# Designing an antibody Fv against a halobacterial output domain

The target is a halobacterial output domain-containing protein from Halobacteria, and the sequence used may be a single domain of it. The site spans a helix, neighbouring strands and nearby loops.

Target sequence: MSSVSNVVIRHRFDWSNTSPSSAIIAAIAAIENVNPMHLDLVLYRHIDPTALDTLVATDERIAVSFSLDDYLISIEGSDLTVRNR

Starting Fv: VH: EVQLVQSGAEVKKPGASVKVSCKASGYTFTSYFMHWVRQAPGQGLEWIGGIYPFKGTAKYRQKFQGRVTMTADTSTSTVYMELSSLRSEDTAVYYCARFLDDSGDDDDDYAFSVWGQGTLVTVSS VL: DVQVTQSPSSLSASVGDRVTITCRSSQSIDPSNLFLILSWYLHKPGKAPQLLIYETSKLHSGVPDRFSGSGSGTDFTLTISSLQPEDFATYYCMQSSIMSATFGQGTKVEIK

Folding the sequences together gives this model.
Amino acid sequence: MSSVSNVVIRHRFDWSNTSPSSAIIAAIAAIENVNPMHLDLVLYRHIDPTALDTLVATDERIAVSFSLDDYLISIEGSDLTVRNR
Amino acid sequence: EVQLVQSGAEVKKPGASVKVSCKASGYTFTSYFMHWVRQAPGQGLEWIGGIYPFKGTAKYRQKFQGRVTMTADTSTSTVYMELSSLRSEDTAVYYCARFLDDSGDDDDDYAFSVWGQGTLVTVSS
Amino acid sequence: DVQVTQSPSSLSASVGDRVTITCRSSQSIDPSNLFLILSWYLHKPGKAPQLLIYETSKLHSGVPDRFSGSGSGTDFTLTISSLQPEDFATYYCMQSSIMSATFGQGTKVEIK
Repeated sequence: MSSVSNVVIRHRFDWSNTSPSSAIIAAIAAIENVNPMHLDLVLYRHIDPTALDTLVATDERIAVSFSLDDYLISIEGSDLTVRNR
Repeated sequence: EVQLVQSGAEVKKPGASVKVSCKASGYTFTSYFMHWVRQAPGQGLEWIGGIYPFKGTAKYRQKFQGRVTMTADTSTSTVYMELSSLRSEDTAVYYCARFLDDSGDDDDDYAFSVWGQGTLVTVSS
Repeated sequence: DVQVTQSPSSLSASVGDRVTITCRSSQSIDPSNLFLILSWYLHKPGKAPQLLIYETSKLHSGVPDRFSGSGSGTDFTLTISSLQPEDFATYYCMQSSIMSATFGQGTKVEIK
């Protein structure tokens, strides 16, 4: 049983139309109601956005999880999930 | 069962304040956004603002900025909306509504799927 | 602020009629505008609003399949394929993000 995280967003994307890094920035911007322009640097401090985007684009079986501030970010196939930590 | 239960009707004079409560049950309170919507007599639905209980942060429609305050009490799973400097135009039914519908582990709805029963606030001299 | 306009503001119809309501938003909903959502609600006097359609075309659980939604960009449509007695109500479209929302002004569907 998990006592530390709950789903805030789960959204399916077409990664050929939207990069995973852009989707994460958009999700956090929407949750926090802030301008996404300032979130590029925040994301970069936690994961290499280019490496993330490349990895997800190469194989739909890839699952990636990492922490971003108060959130746990997961990508599984076409699904982006953001959880409270 | 997910439920939002609001406080009872209020009658107020112009210039007063009103504080409406919305008690949530049946889900993880801090994981969902709570919004307030009103309908004045003869008018359409009007969004007032929303709050993210996990962080306690709120956003208000510009029209209400400065007159509305939304707060969340996680210990009681309750959101409050306080509207000050009341005018006759503030007479309305006030609804709380949960944003996002938890359809299990797969998909969430990005809409107001769960609503409170409404609270009539009457502002009269 | 986003502007959302519905048409018509009211209409009269008979049971069995096909009803179409349109919604236009000042902000485009397309792949580049992530998390901008268009949804439709039904509202009857004395009751809380009810969600009908979310994400433009997805039917909310328990909503009859005579309701459908379509559209893209700035133009959206709610269709009731065969109007039933319980469908006489006011309908609202709403454009939202996670922390903001704008309702259209509403469309009252009345019995002819």

Binder residues are labelled HC (heavy chain) or LC (light chain) and numbered sequentially along each chain, not by an antibody scheme. Every structure here is computed, and every effect comes from comparing modelled interfaces rather than from measurement.

At the start, LC Phe35 lies against target Ile9, His11, Phe13, Ala26 and Ala27. HC Phe33 and HC Tyr52 meet target Ile31, while HC Phe54 and HC Lys55 sit by target Asp70. Each design is made from, and compared with, the best one so far, called the baseline.

## 1. HC Ala58 to Thr

Is predicted binding diminished when HC Ala58 becomes Thr?

No; it is enhanced. In CDR-H2, the alanine has no lasting contact with the target, whereas the threonine's backbone hydrogen-bonds to target Asn33. HC Thr57 also settles against target Glu32. Since the new bond uses the backbone, threonine may help by adjusting how the loop sits. This design becomes the baseline.

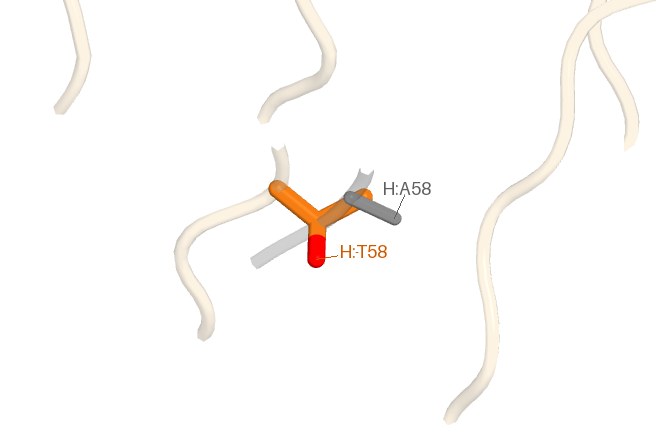
HC Ala58 to Thr, with the old side chain gray and the new one orange; target residues, blue in close-ups, are too distant to appear here. The close-ups each come from a single predicted structure, whose polar contacts are dashed; the text follows the consensus of the predictions, so the two can differ.

## 2. HC Asp101 to Arg

Is the HC Asp101 to Arg variant likely to gain or lose affinity?

It is predicted to lose affinity. The CDR-H3 aspartate rests against target Ile9 and His11, hydrogen-bonds to that histidine and pairs backbone to backbone with target Arg10. Arginine trades all this for contact with target Val7, probably a poor exchange. The baseline stands.

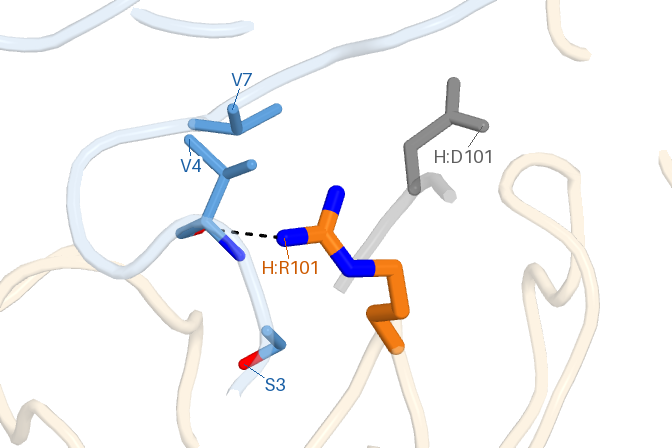
HC Asp101 to Arg near target Ser3, Val4 and Val7, with the old binder overlaid on the new pose.

## 3. LC Ser97 to Tyr

What's the verdict on LC Ser97 to Tyr?

Neutral, with predicted binding about the same. The CDR-L3 serine makes no consistent contact, while tyrosine reaches target Ala30 on the helix. HC Ser31 also meets target Asn6, but these additions bring no evident benefit, and the mutation is not kept.

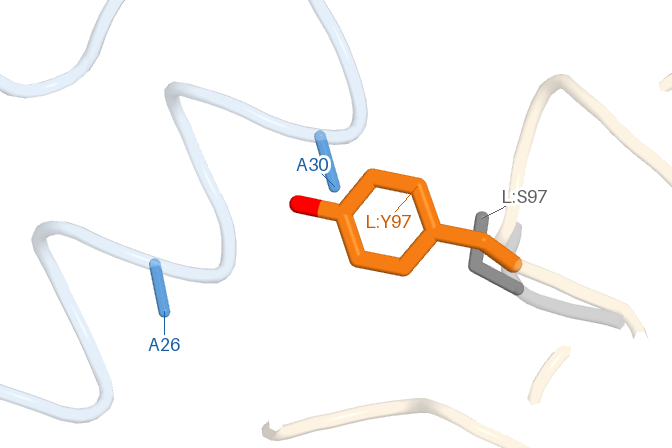
LC Ser97 to Tyr beside target Ala26 and Ala30.

## 4. HC Lys55 to Asn, HC Ser103 to Glu, LC Phe35 to Trp

Do these mutations together make a better binder?

No, the prediction is for a far worse one. In the baseline, HC Lys55 forms salt bridges with target Glu32 and Asp70, HC Ser103 hydrogen-bonds to the backbone of target Arg10, and LC Phe35 covers a largely hydrophobic patch. The variant cannot be placed reliably, so its contacts are unknown. Lost charge pairing or an oversized ring could contribute, but no mutation can be singled out. None is kept.

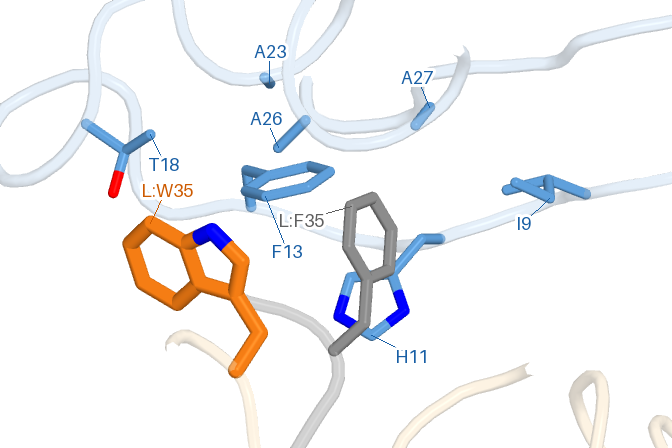
LC Phe35 to Trp, overlaid on the earlier pose, among target residues including His11, Phe13, Ala26 and Ala27.

## 5. HC Tyr52 to Phe, HC Asp101 to Arg

In which direction does this pair push predicted binding?

Upward. Without the hydroxyl, HC Phe52 loses a hydrogen bond to target Asn84 but stays against target Val8 and Ile31. HC Arg101 this time retains contact with target Ile9 and the backbone pairing with target Arg10. HC Ser31 gains contact with target Asn6 and a hydrogen bond to target Asn84, and HC Phe54 reaches target Tyr71.

Arginine alone does worse on the same baseline in design 2, so phenylalanine makes the difference, perhaps by freeing target Asn84 for the serine. Both mutations enter the baseline.

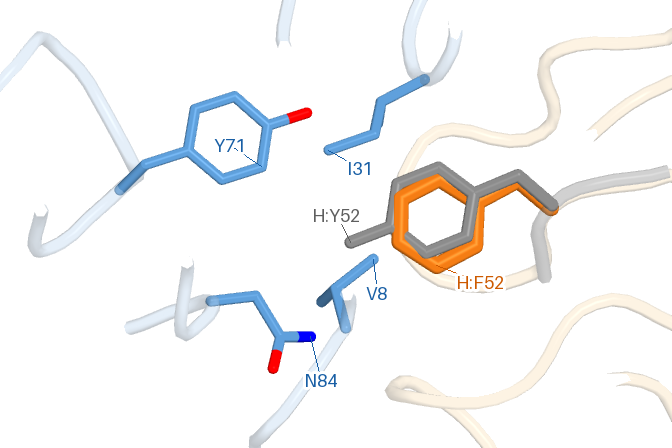
HC Tyr52 to Phe with target Val8, Ile31, Tyr71 and Asn84.

## 6. HC Phe54 to Tyr

Is modelled binding diminished in the HC Phe54 to Tyr variant?

Yes, greatly. This CDR-H2 phenylalanine nestles against target Asp70, Tyr71 and Asn84. Tyrosine keeps only the asparagine contact, and HC Ser31 loses its hydrogen bond to that residue. The added hydroxyl seems to stop the ring from seating fully. The baseline is unchanged.

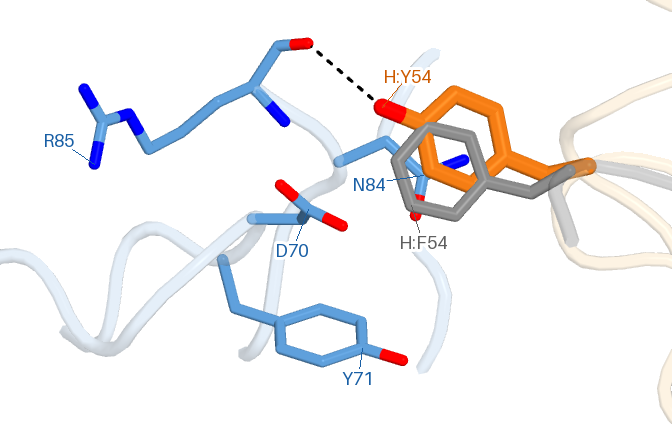
HC Phe54 to Tyr with target Asp70, Tyr71, Asn84 and Arg85.

## 7. HC Lys55 to Tyr

Should HC Lys55 to Tyr be expected to raise or lower affinity?

It is expected to lower it sharply. The CDR-H2 lysine pairs with acidic target Glu32 and Asp70, and the tyrosine variant yields no trustworthy pose. An uncharged ring cannot replace those salt bridges, a likely explanation that also fits the asparagine in design 4. Lysine stays.

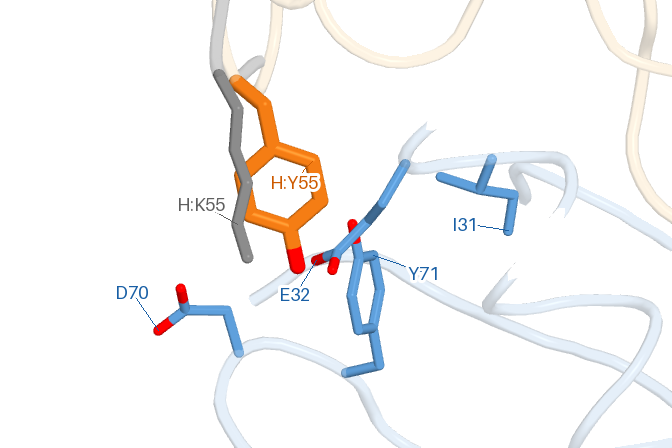
HC Lys55 to Tyr, overlaid on the earlier pose, near target Ile31, Glu32, Asp70 and Tyr71.

## 8. HC Lys59 to Ser

What's the verdict on HC Lys59 to Ser?

Neutral. Computed binding is essentially unchanged. This CDR-H2 lysine leans on target Asn33, which serine only grazes, while HC Lys55 picks up contact with target Tyr71. Having no salt bridge, HC Lys59 may simply contribute little. The baseline stands.

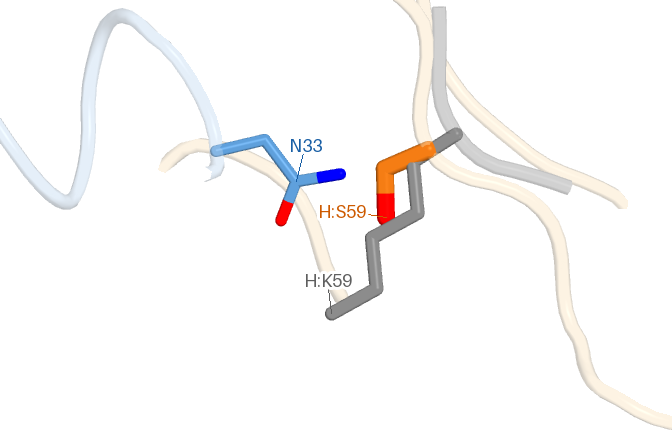
HC Lys59 to Ser beside target Asn33.

## 9. HC Arg101 to Lys, LC Ile37 to Ser, LC Ser97 to Tyr

Does this combination make the Fv a better binder?

Yes, it is predicted to. HC Lys101 hydrogen-bonds to the backbone of target Val7, replacing arginine's contacts with target Ile9 and Arg10. LC Tyr97 adds contact with target Ala30, and HC Lys55 with target Tyr71. LC position 37 has no persistent target contact before or after. The tyrosine alone is neutral in design 3, so the gain may depend on the other mutations or on the combination. All three join the baseline.

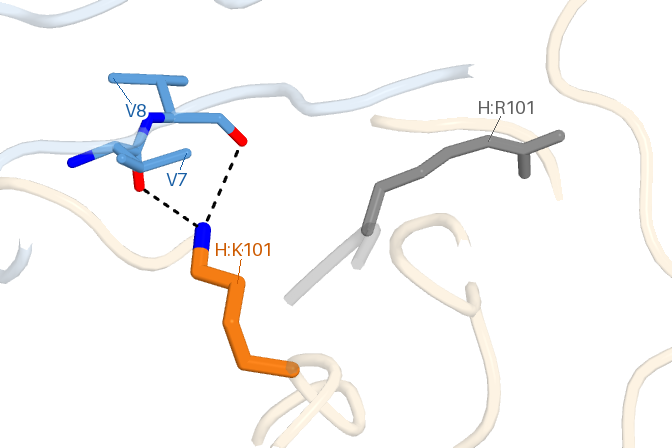
HC Arg101 to Lys near target Val7 and Val8, with the old binder overlaid on the new pose.

## 10. HC Ser31 to Met, LC Leu34 to Ala

Which way do these mutations push modelled binding?

Steeply downward. In CDR-H1, HC Ser31 hydrogen-bonds to target Asn84 and the backbone of target Ser5. Methionine touches target Asn6 and Asn84 but makes neither bond. In CDR-L1, alanine still contacts target Phe13, as leucine does. The lost hydrogen bonds are a plausible cause, though the smaller LC side chain may also matter. Neither mutation is kept.

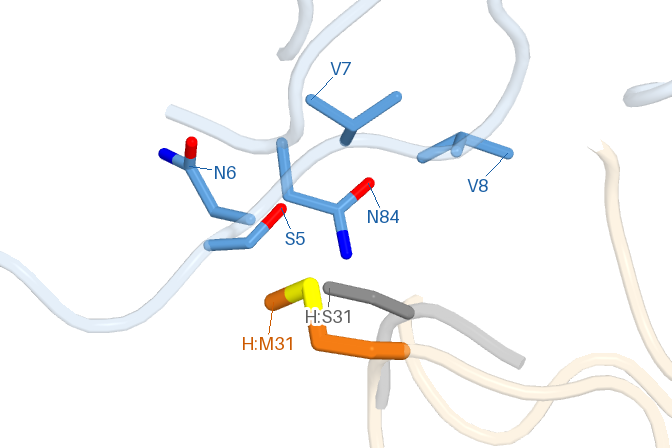
HC Ser31 to Met with target Ser5 through Val8 and Asn84.

## 11. HC Thr28 to Ala, HC Phe54 to Thr

Is predicted binding diminished in this double variant?

Yes, it is diminished. HC Ala28 still touches target Ser5 but lacks threonine's hydrogen bond to its backbone. HC Thr54 loses target Asp70 and Tyr71 and only brushes target Asn84, presumably being too short to stand in for a ring. Either loss could contribute, and the baseline stays.

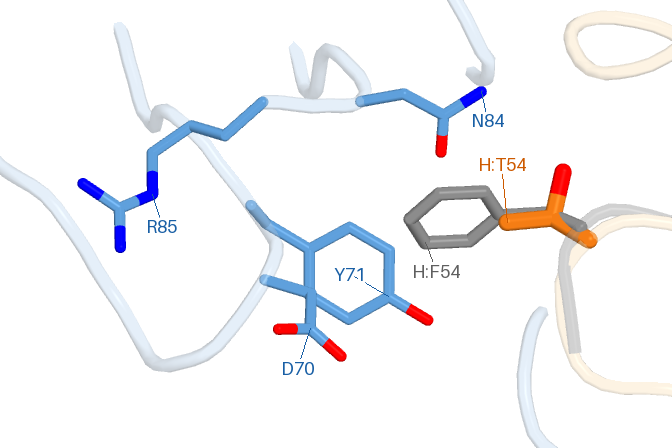
HC Phe54 to Thr with target Asp70, Tyr71, Asn84 and Arg85.

## 12. HC Phe54 to Leu

Is the HC Phe54 to Leu variant likely to gain or lose affinity?

A large loss is predicted. Leucine keeps target Asn84 but gives up target Asp70 and Tyr71. HC Thr30 loses its backbone hydrogen bond to target Asn84, and HC Lys55 its packing against target Asp70, although LC Leu34 gains target Ala26. Hydrophobicity alone appears insufficient: together with the tyrosine and threonine results, this suggests a need for a flat, nonpolar ring. Phenylalanine stays.

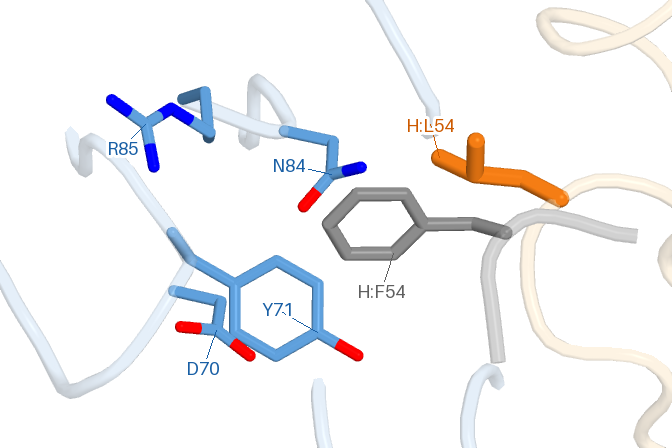
HC Phe54 to Leu with target Asp70, Tyr71, Asn84 and Arg85.

## 13. HC Ser31 to Phe

What's the verdict on HC Ser31 to Phe?

Unfavourable, with far weaker predicted binding. The ring lies against target Ser5, Asn6 and Asn84, but serine's hydrogen bonds are gone. This single mutation echoes the methionine in design 10, suggesting that nonpolar bulk cannot replace a small hydroxyl on this polar surface. The baseline stands.

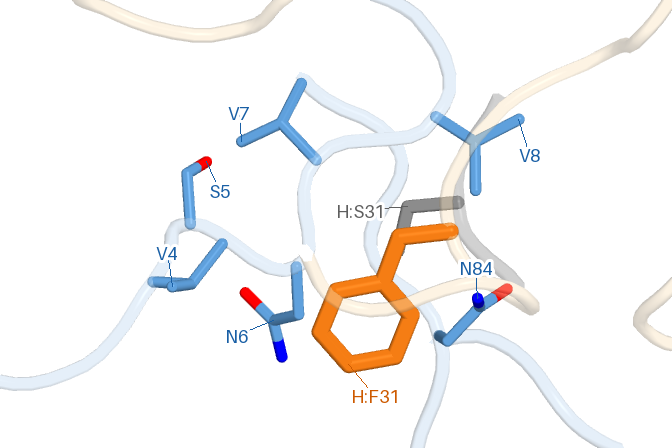
HC Ser31 to Phe with target Val4 through Val8 and Asn84.

## 14. LC Phe35 to Glu, LC Ile98 to Arg

Does this pair make a better binder?

No, it is modelled as a much worse one. In the baseline, LC Phe35 covers target His11, Phe13, Ala26 and Ala27, and LC Ile98 meets target Ile9 and Ala30. No dependable pose emerges for the variant. Burying charges on this mostly nonpolar surface is probably costly, though each mutation's share is unknown. Both are dropped.

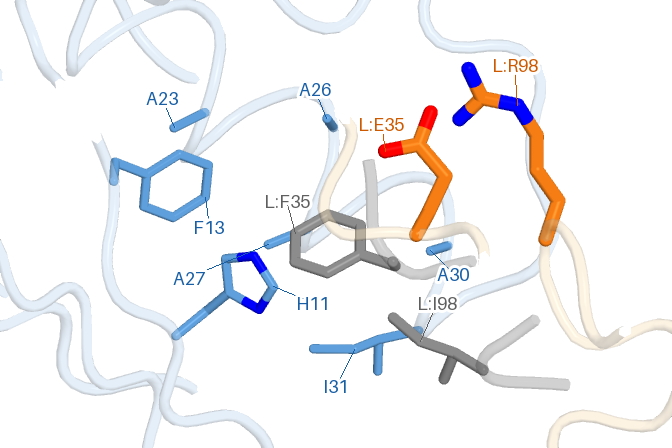
LC Phe35 to Glu and LC Ile98 to Arg, overlaid on the earlier pose, near target residues including Phe13, Ala27, Ala30 and Ile31.

## 15. HC Ser103 to Tyr

In which direction does HC Ser103 to Tyr push predicted binding?

Neither way; it roughly stays put. In the current baseline, this CDR-H3 serine has no stable target contact. Tyrosine rests on target Arg10 and hydrogen-bonds to target Asp79, so the contacts do not explain the lack of improvement. Serine is retained.

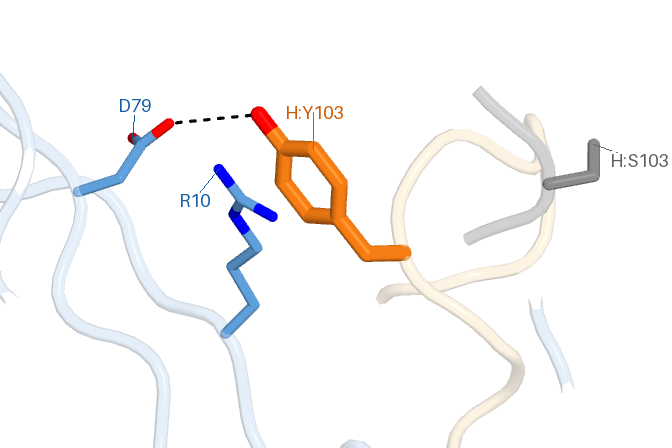
HC Ser103 to Tyr near target Arg10 and Asp79, with the old binder overlaid on the new pose.

## 16. HC Phe33 to His

Is computed binding diminished in the HC Phe33 to His variant?

No; it is greatly enhanced. The CDR-H1 phenylalanine touches target Val8 and Ile31. Histidine gives up the valine but stays against the isoleucine and hydrogen-bonds to its backbone. HC Thr30 gains a hydrogen bond to target Asn84, HC Phe52 reaches target Glu32, and HC Thr57 bonds to that glutamate's backbone, while HC Lys55 loses its packing against target Asp70.

The smaller, polar ring probably satisfies a backbone group that phenylalanine cannot, and may let nearby residues settle in. This design becomes the baseline.

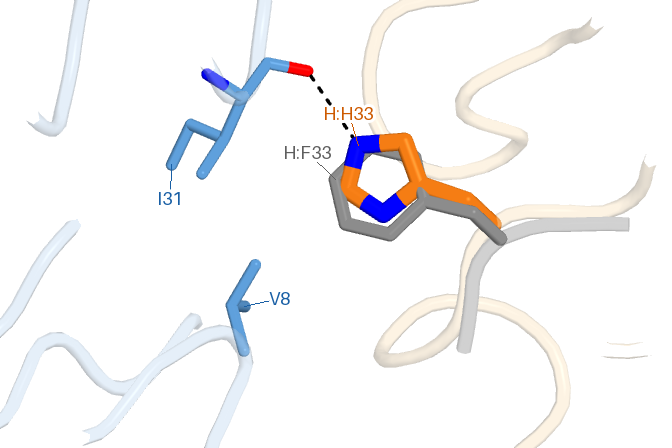
HC Phe33 to His with target Val8 and Ile31.

## 17. HC Ser31 to His, HC Asp108 to Ile, LC Ile98 to Glu

Is this triple variant likely to gain or lose affinity?

It is predicted to lose a great deal. In the baseline, HC Ser31 hydrogen-bonds to target Asn84, HC Asp108 bonds to the backbone of target Arg10, and LC Ile98 sits against target Ala30 and Ile31. The variant's placement is too uncertain to show contacts. Disrupted hydrogen bonds or a charge against nonpolar helix residues could each be responsible. None of the mutations is kept.

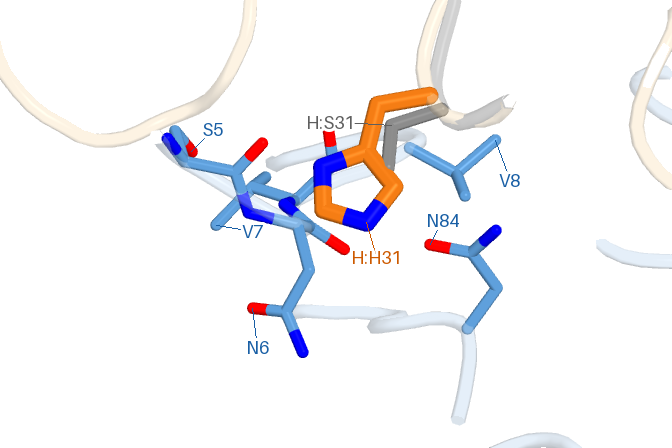
HC Ser31 to His, overlaid on the earlier pose, near target Ser5 through Val8 and Asn84.

## The final design

Design 16 is the best overall, with far better predicted binding than the start and a confidently modelled interface. It carries HC Phe33 to His, HC Tyr52 to Phe, HC Ala58 to Thr, HC Asp101 to Lys (by way of Arg), LC Ile37 to Ser and LC Ser97 to Tyr.

Final Fv: VH: EVQLVQSGAEVKKPGASVKVSCKASGYTFTSYHMHWVRQAPGQGLEWIGGIFPFKGTTKYRQKFQGRVTMTADTSTSTVYMELSSLRSEDTAVYYCARFLKDSGDDDDDYAFSVWGQGTLVTVSS VL: DVQVTQSPSSLSASVGDRVTITCRSSQSIDPSNLFLSLSWYLHKPGKAPQLLIYETSKLHSGVPDRFSGSGSGTDFTLTISSLQPEDFATYYCMQSYIMSATFGQGTKVEIK

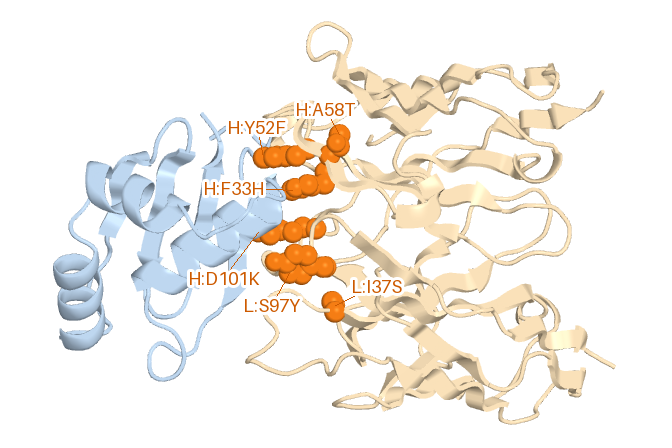
The final complex, with the target pale blue, the binder pale orange and side chains that differ from the start as orange spheres.

## What this target wants from a binder

The predictions favour a close chemical match in CDR-H1 and CDR-H2. They prefer a small hydrogen-bonding serine at HC 31 for target Asn84, and a histidine at HC 33 for the backbone of target Ile31. They also favour phenylalanine at HC 52 and HC 54, against target Ile31 and Tyr71 respectively, a positive lysine at HC 55 for target Glu32 and Asp70, and threonine at HC 58.

On the light chain, the models favour hydrophobic LC Phe35 and LC Ile98 over the helix and adjoining surface, although that evidence comes only from combined mutations. HC 59, HC 103 and LC 97 tolerate the single mutations tried, while the contacts of HC 101 depend on the rest of the design.

The predictions argue against bulk at HC 31, an added hydroxyl or a missing ring at HC 54, loss of charge at HC 55, and probably charges on the light chain's hydrophobic contacts. Extra contacts alone do not reliably improve predicted binding.